# Nanobody swaps at a ribonuclease H surface

The target is ribonuclease H from the Parcubacteria group: MFQKNNITIYTDGSSRGNPGPGGFASIVVINDERVIELGGHDKHTTNNKMELMGVIEGLKVSLGHVTQDIQTVKVYSDSKYVLQGITTWIHNWKKNNWRTAAKKEVLNQELWQELDKTVETVSQKKVKIEWHYVKGHADNPYNNRADIIATTSADIGETKIMFDGDFTEWHKRFD

The starting nanobody is: QVQLQESGGGLVQPGGSLRLSCAASGTSVGSNVMGWYRQAPGKERELVASILSLGPIYYAESVEGRFTISRDNVKNTLYLQMNSLKPEDTAMYYCRDYTTGSWGQGTQVTVSS

The site combines a helical face of the target, running from Met53 to His65, with neighboring strands carrying Phe24 and Leu38 and a loop around Lys160. The nanobody approaches mainly through its three variable loops, CDR1, CDR2 and CDR3. Residues are numbered sequentially along each chain, without an antibody numbering scheme.

All structures and binding effects here are calculated, not measured. Each mutant is built on and compared with the baseline, the best design so far.

## S31T

Binder Ser31, in CDR1, hydrogen-bonds through its backbone to target Lys60. Threonine leaves predicted binding essentially unchanged. It only grazes Lys60, while binder Tyr98 gains contacts with target His65 and Asp164, perhaps in compensation. The baseline keeps serine.

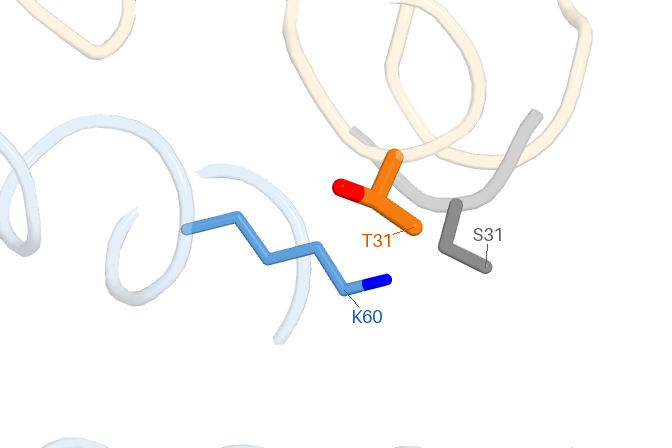
S31T beside target Lys60, with the old side chain gray, the new one orange and target residues blue. Only one of the repeated predictions is pictured each time, with dashes for its possible hydrogen bonds; the text counts only contacts that most of the models share.

## L52V/L54D/Y98N

In CDR2, Leu52 rests against target Phe24 and Glu57, and Leu54 against target Met53, Ile56 and Glu57. Tyr98, in CDR3, touches target Ile36. The calculation strongly disfavors this mutant and finds no reliable binding mode. Aspartate would put a negative charge beside Glu57 and a greasy patch, a plausible problem, though no swap is isolated.

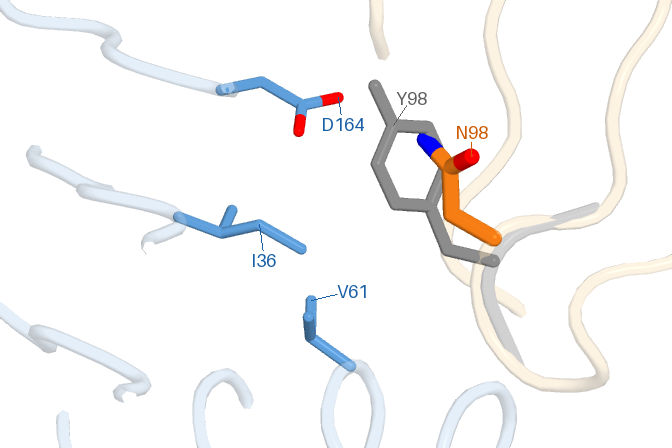
Y98N overlaid on the baseline pose, near target Ile36, Val61 and Asp164.

## S31T/V33L/Y98R

Binder Ser31 bonds to target Lys60, while binder Val33 and Tyr98 meet target Val61 and Ile36, respectively. Together the swaps are predicted to weaken binding greatly, leaving the docking uncertain. S31T is tolerated alone, so suspicion falls on leucine's bulk or arginine's charge among nonpolar neighbors.

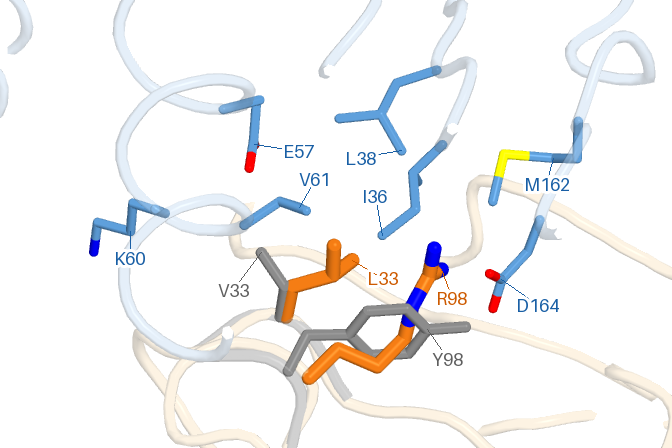
Y98R and V33L overlaid on the baseline pose, near target Ile36, Leu38, Val61 and Asp164.

## Y58L

CDR2's Tyr58 lies against target Lys160. Replacing it with leucine is predicted to weaken binding. The contact shifts to target Thr159 and Ile161, which may not make up for losing a broad ring against the lysine in this setting.

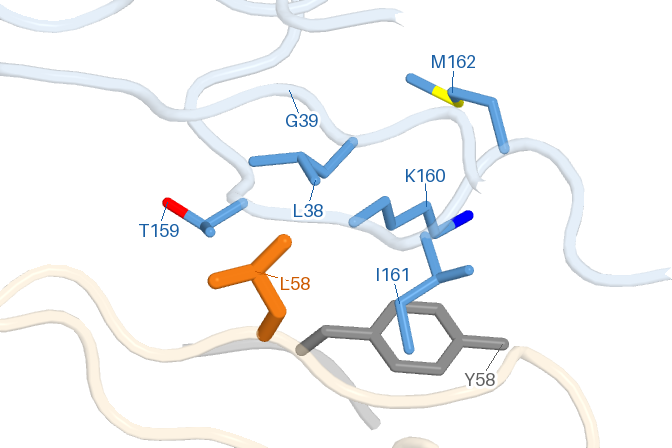
Y58L near target Leu38, Thr159, Lys160 and Ile161.

## L54I

Besides nestling among target Met53, Ile56 and Glu57, binder Leu54 hydrogen-bonds to Glu57 through its backbone. Isoleucine is heavily disfavored by the calculation, and no trustworthy complex emerges. The two side chains are equally large and similarly hydrophobic, so shape probably matters: isoleucine branches right beside the backbone.

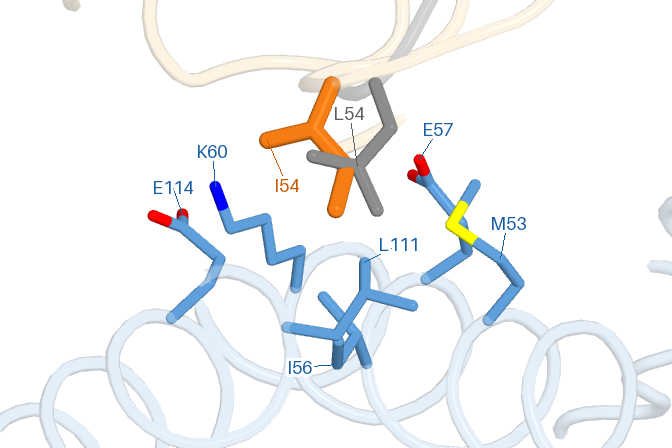
L54I among target Met53, Ile56, Glu57 and Leu111.

## S53T

Binder Ser53 makes a backbone hydrogen bond to target Glu57, and both touches and bonds to target Lys60. This swap is predicted to weaken binding sharply. Threonine trades the Lys60 bond for another to Glu57, which hardly explains so large a loss. Its branching may strain the loop.

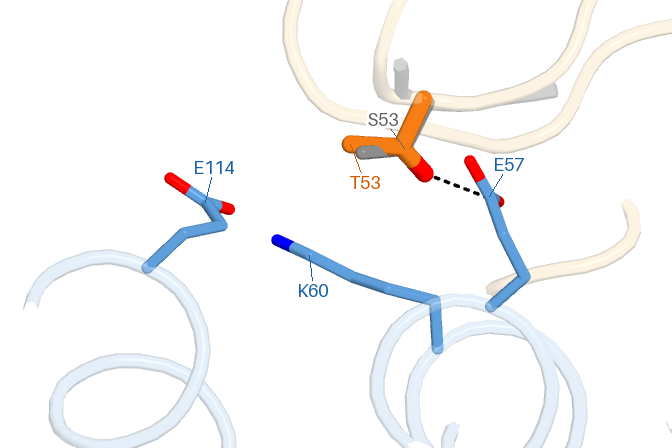
S53T near target Glu57, Lys60 and Glu114.

## I57G

Ile57, in CDR2, only brushes target Thr159. With glycine, predicted binding falls steeply and the nanobody has no dependable placement. Lost target contact cannot readily account for this; glycine may make the loop too flexible.

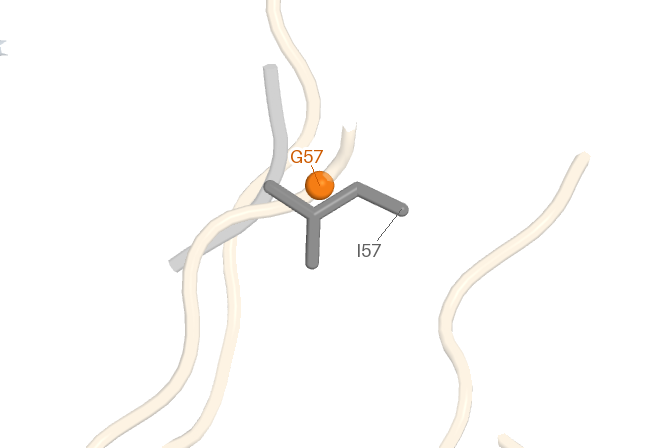
I57G, with no target residue close enough to be drawn.

## G101W

CDR3's Gly101 makes minimal contact with target Gly64. Tryptophan is predicted to strengthen binding, and this mutant becomes the baseline. The ring spreads across target Arg34, Ile36, Gly64 and His65, while binder Thr99 gains a hydrogen bond to the backbone of target Lys60. Covering unused surface is the likely benefit.

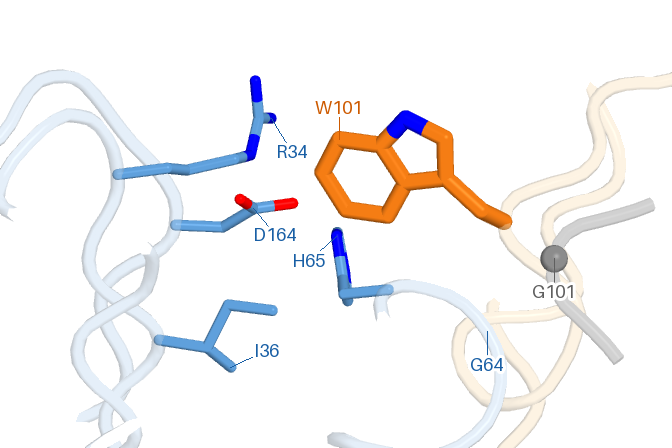
G101W near target Arg34, Ile36, Gly64 and His65.

## S53Y/Y58D/T99N

Binder Ser53 now engages target Glu57 and Lys60, and binder Tyr58 touches target Thr159 and Lys160. Binder Thr99 leans on target Lys60 and Leu63 and bonds to the backbones of Lys60 and Gly64. The calculation finds little difference, so the baseline stands.

Tyr53 reaches target Ile56 and Glu114, Asp58 bonds to the Lys160 backbone, and Asn99 shifts toward target Val61 and His65. Binder Ser31 loses its Lys60 bond. Gains and losses may cancel, but position 53 can evidently hold a large residue in this combination.

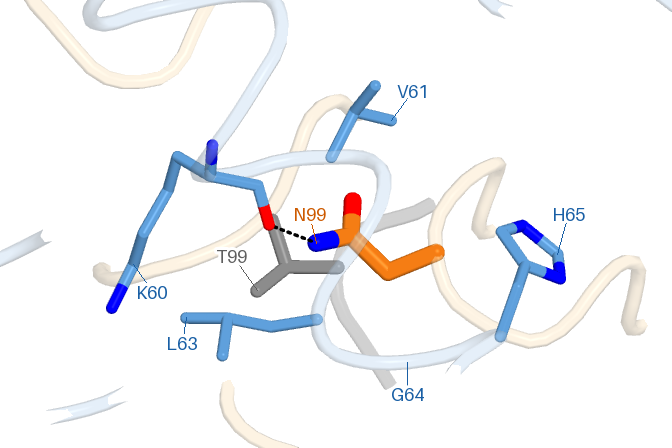
T99N near target Lys60, Val61, Leu63, Gly64 and His65.

## S53N/T100Y/W101E

Binder Ser53 contacts target Glu57 and Lys60, binder Thr100 skims target Gly64, and binder Trp101 covers the patch around target Ile36. These swaps are predicted to weaken binding severely, with no convincing arrangement of the partners. Exchanging an aromatic ring for a charge may contribute, but the three effects cannot be separated.

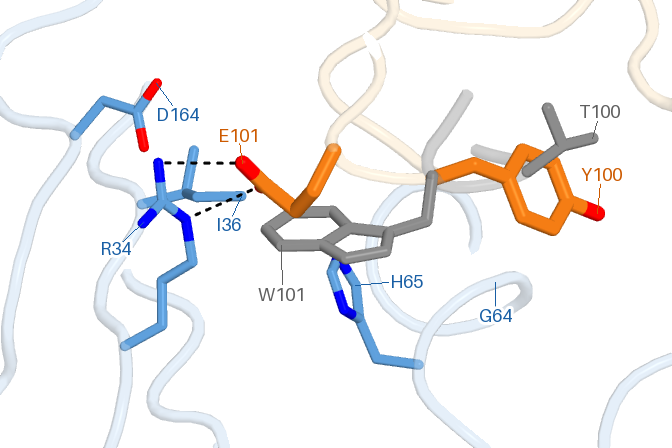
W101E and T100Y near target Arg34, Ile36, Gly64 and His65.

## Y98L

In this baseline, binder Tyr98 sits only loosely against target Ile36, Val61 and Asp164. Leucine is strongly favored by the calculation and joins Trp101 in the new baseline. It makes just glancing contact with target Lys60 and Val61, so contacts do not explain the gain. A smaller nonpolar side chain may let CDR3 settle more comfortably.

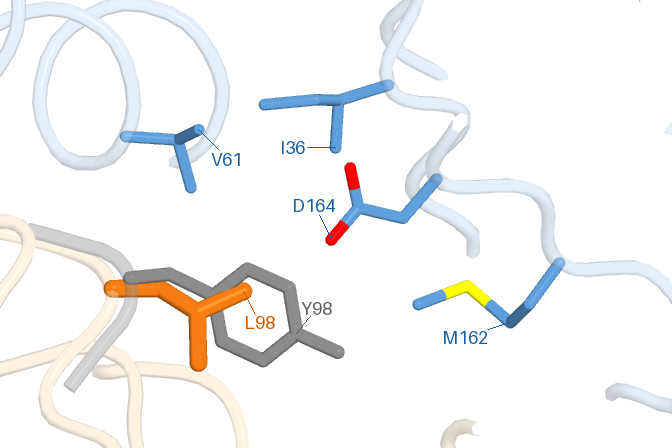
Y98L near target Ile36, Val61, Met162 and Asp164.

## P56N/Y58L/W101G

CDR2's Pro56 touches target Phe24, Gly40 and Met53, and binder Tyr58 lies along target residues 159 to 162. Binder Trp101 still covers the Ile36 patch. The combination is predicted to strengthen binding, and all three swaps carry forward.

Asn56 keeps the Phe24 and Gly40 contacts and bonds to the backbone of target His41. Leu58 meets target Leu38, Thr159 and Lys160, while Gly101 gives up the ring's contacts. Elsewhere, binder Tyr59 forms a backbone-to-backbone bond with target Ile161, binder Ser53 regains its Lys60 bond, and binder Arg96 exchanges a salt bridge with target Asp164 for a hydrogen bond to target His65.

A better-seated CDR2 may be responsible, though no single swap can be credited. Earlier results argue against both Y58L and giving up tryptophan, a reminder that context can matter.

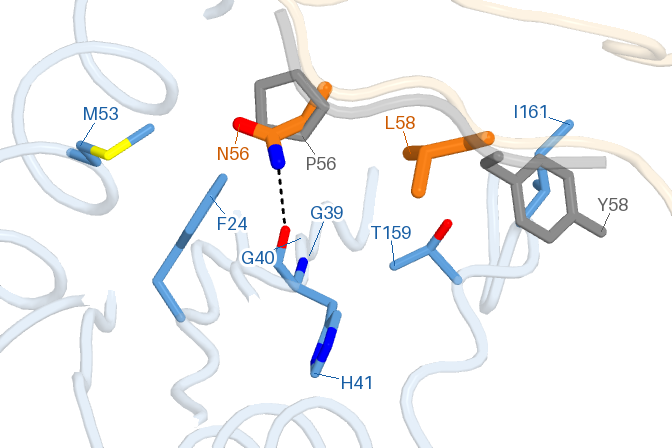
Y58L and P56N near target Phe24, Gly40, His41, Thr159 and Ile161.

## T99L

Binder Thr99 touches target Lys60 and Leu63 and bonds to the backbones of Lys60 and Gly64. Here the calculation strongly disfavors leucine. The packing and the Gly64 bond survive, but the Lys60 bond disappears, as do the bonds made by binder Ser31 and Arg96. A polar side chain seems important, consistent with Asn99 retaining the Lys60 bond earlier.

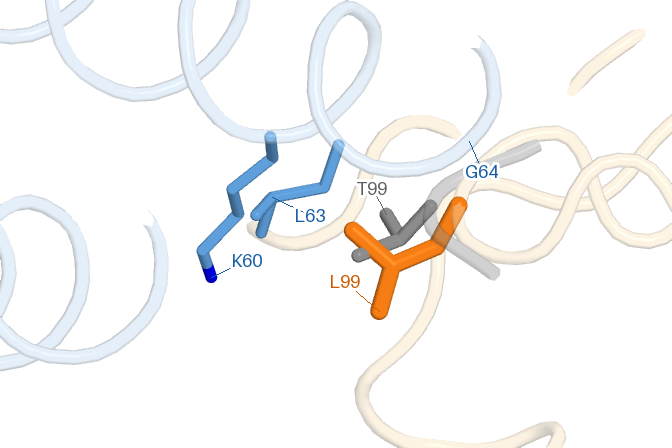
T99L near target Lys60, Leu63 and Gly64.

## L52F/I57V/L98V

Binder Leu52 contacts target Phe24 and Glu57, binder Ile57 bonds through its backbone to target Thr159, and binder Leu98 lightly touches the target helix. This set is predicted to weaken binding markedly and yields no credible docking. Phenylalanine might crowd Phe24, or the shorter valines might leave gaps.

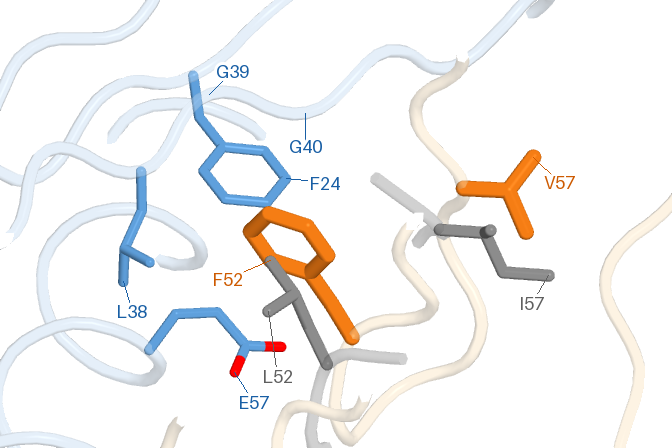
L52F and I57V near target Phe24, Leu38, Gly39, Gly40 and Glu57.

## L52E/L54I/R96Y

Binder Leu52 and Leu54 both touch target Glu57, with Leu54 now also reaching target Leu111. Binder Arg96 bonds to target His65. Predicted binding is much weaker, and the complex cannot be placed with confidence. L54I is already costly alone, and Glu52 could add repulsion from Glu57.

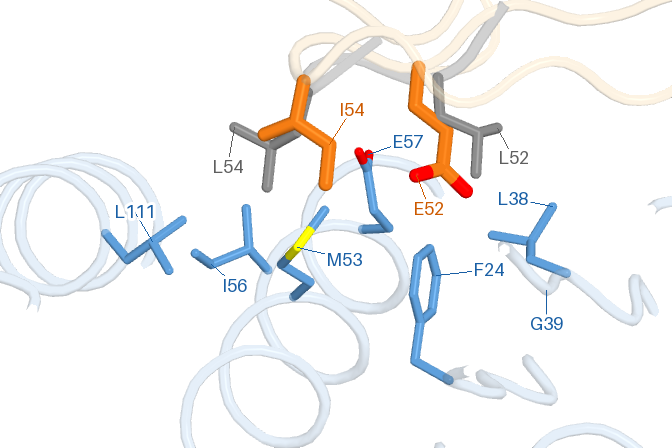
L52E and L54I overlaid on the baseline pose, near target Phe24, Met53, Ile56 and Glu57.

## L98W

Binder Leu98 just reaches target Lys60, Val61 and Gly64. Tryptophan is disfavored by the calculation. It contacts target Ile36, Val61, His65 and Asp164, but binder Arg96 loses its His65 bond and binder Thr99 stops packing against Lys60. The ring probably gains its contacts by displacing its neighbors.

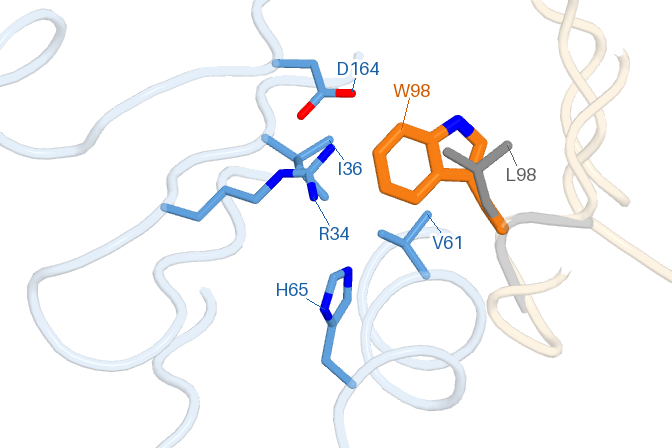
L98W near target Arg34, Ile36, Val61, His65 and Asp164.

## The resulting design

The best design carries P56N/Y58L/Y98L, with position 101 back to glycine: QVQLQESGGGLVQPGGSLRLSCAASGTSVGSNVMGWYRQAPGKERELVASILSLGNILYAESVEGRFTISRDNVKNTLYLQMNSLKPEDTAMYYCRDLTTGSWGQGTQVTVSS

It is predicted to bind much more strongly than the starting nanobody, and its modelled interface is confident.

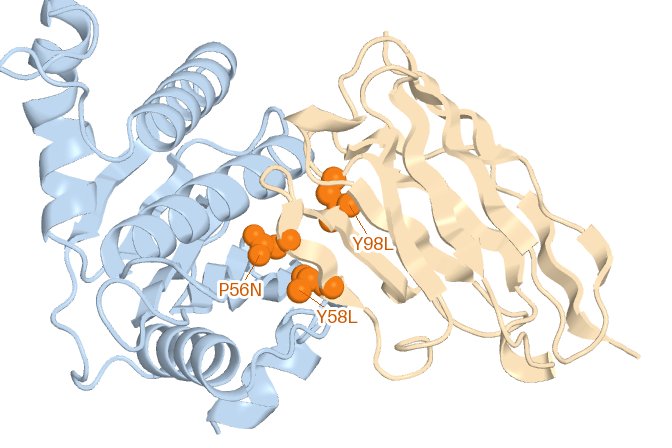
The final complex, with the target pale blue, the binder pale orange and side chains that differ from the start as orange spheres.

## What this target wants

The predictions favor an interface centered on CDR2. Leu52 covers target Phe24, Leu54 fits among target Met53, Ile56 and Leu111, and Ser53 bonds to target Glu57 and Lys60. Asn56 and Leu58 are favored as part of a combination, with binder residues 57 and 59 making backbone bonds to the target's Lys160 loop. Binder Ser31, Val33 and framework Tyr37 add contacts with target Lys60, Val61 and Asp164, respectively.

In CDR3, the calculations prefer leucine to an aromatic ring at 98, and a small hydrogen-bonding side chain at 99. Tryptophan at 101 helps in one setting but is dispensable.

The swaps they argue against most clearly are threonine at 53, isoleucine at 54, glycine at 57 and leucine at 99. Acidic residues at 52 or 54, beside target Glu57, also look risky, although they appear only in combinations.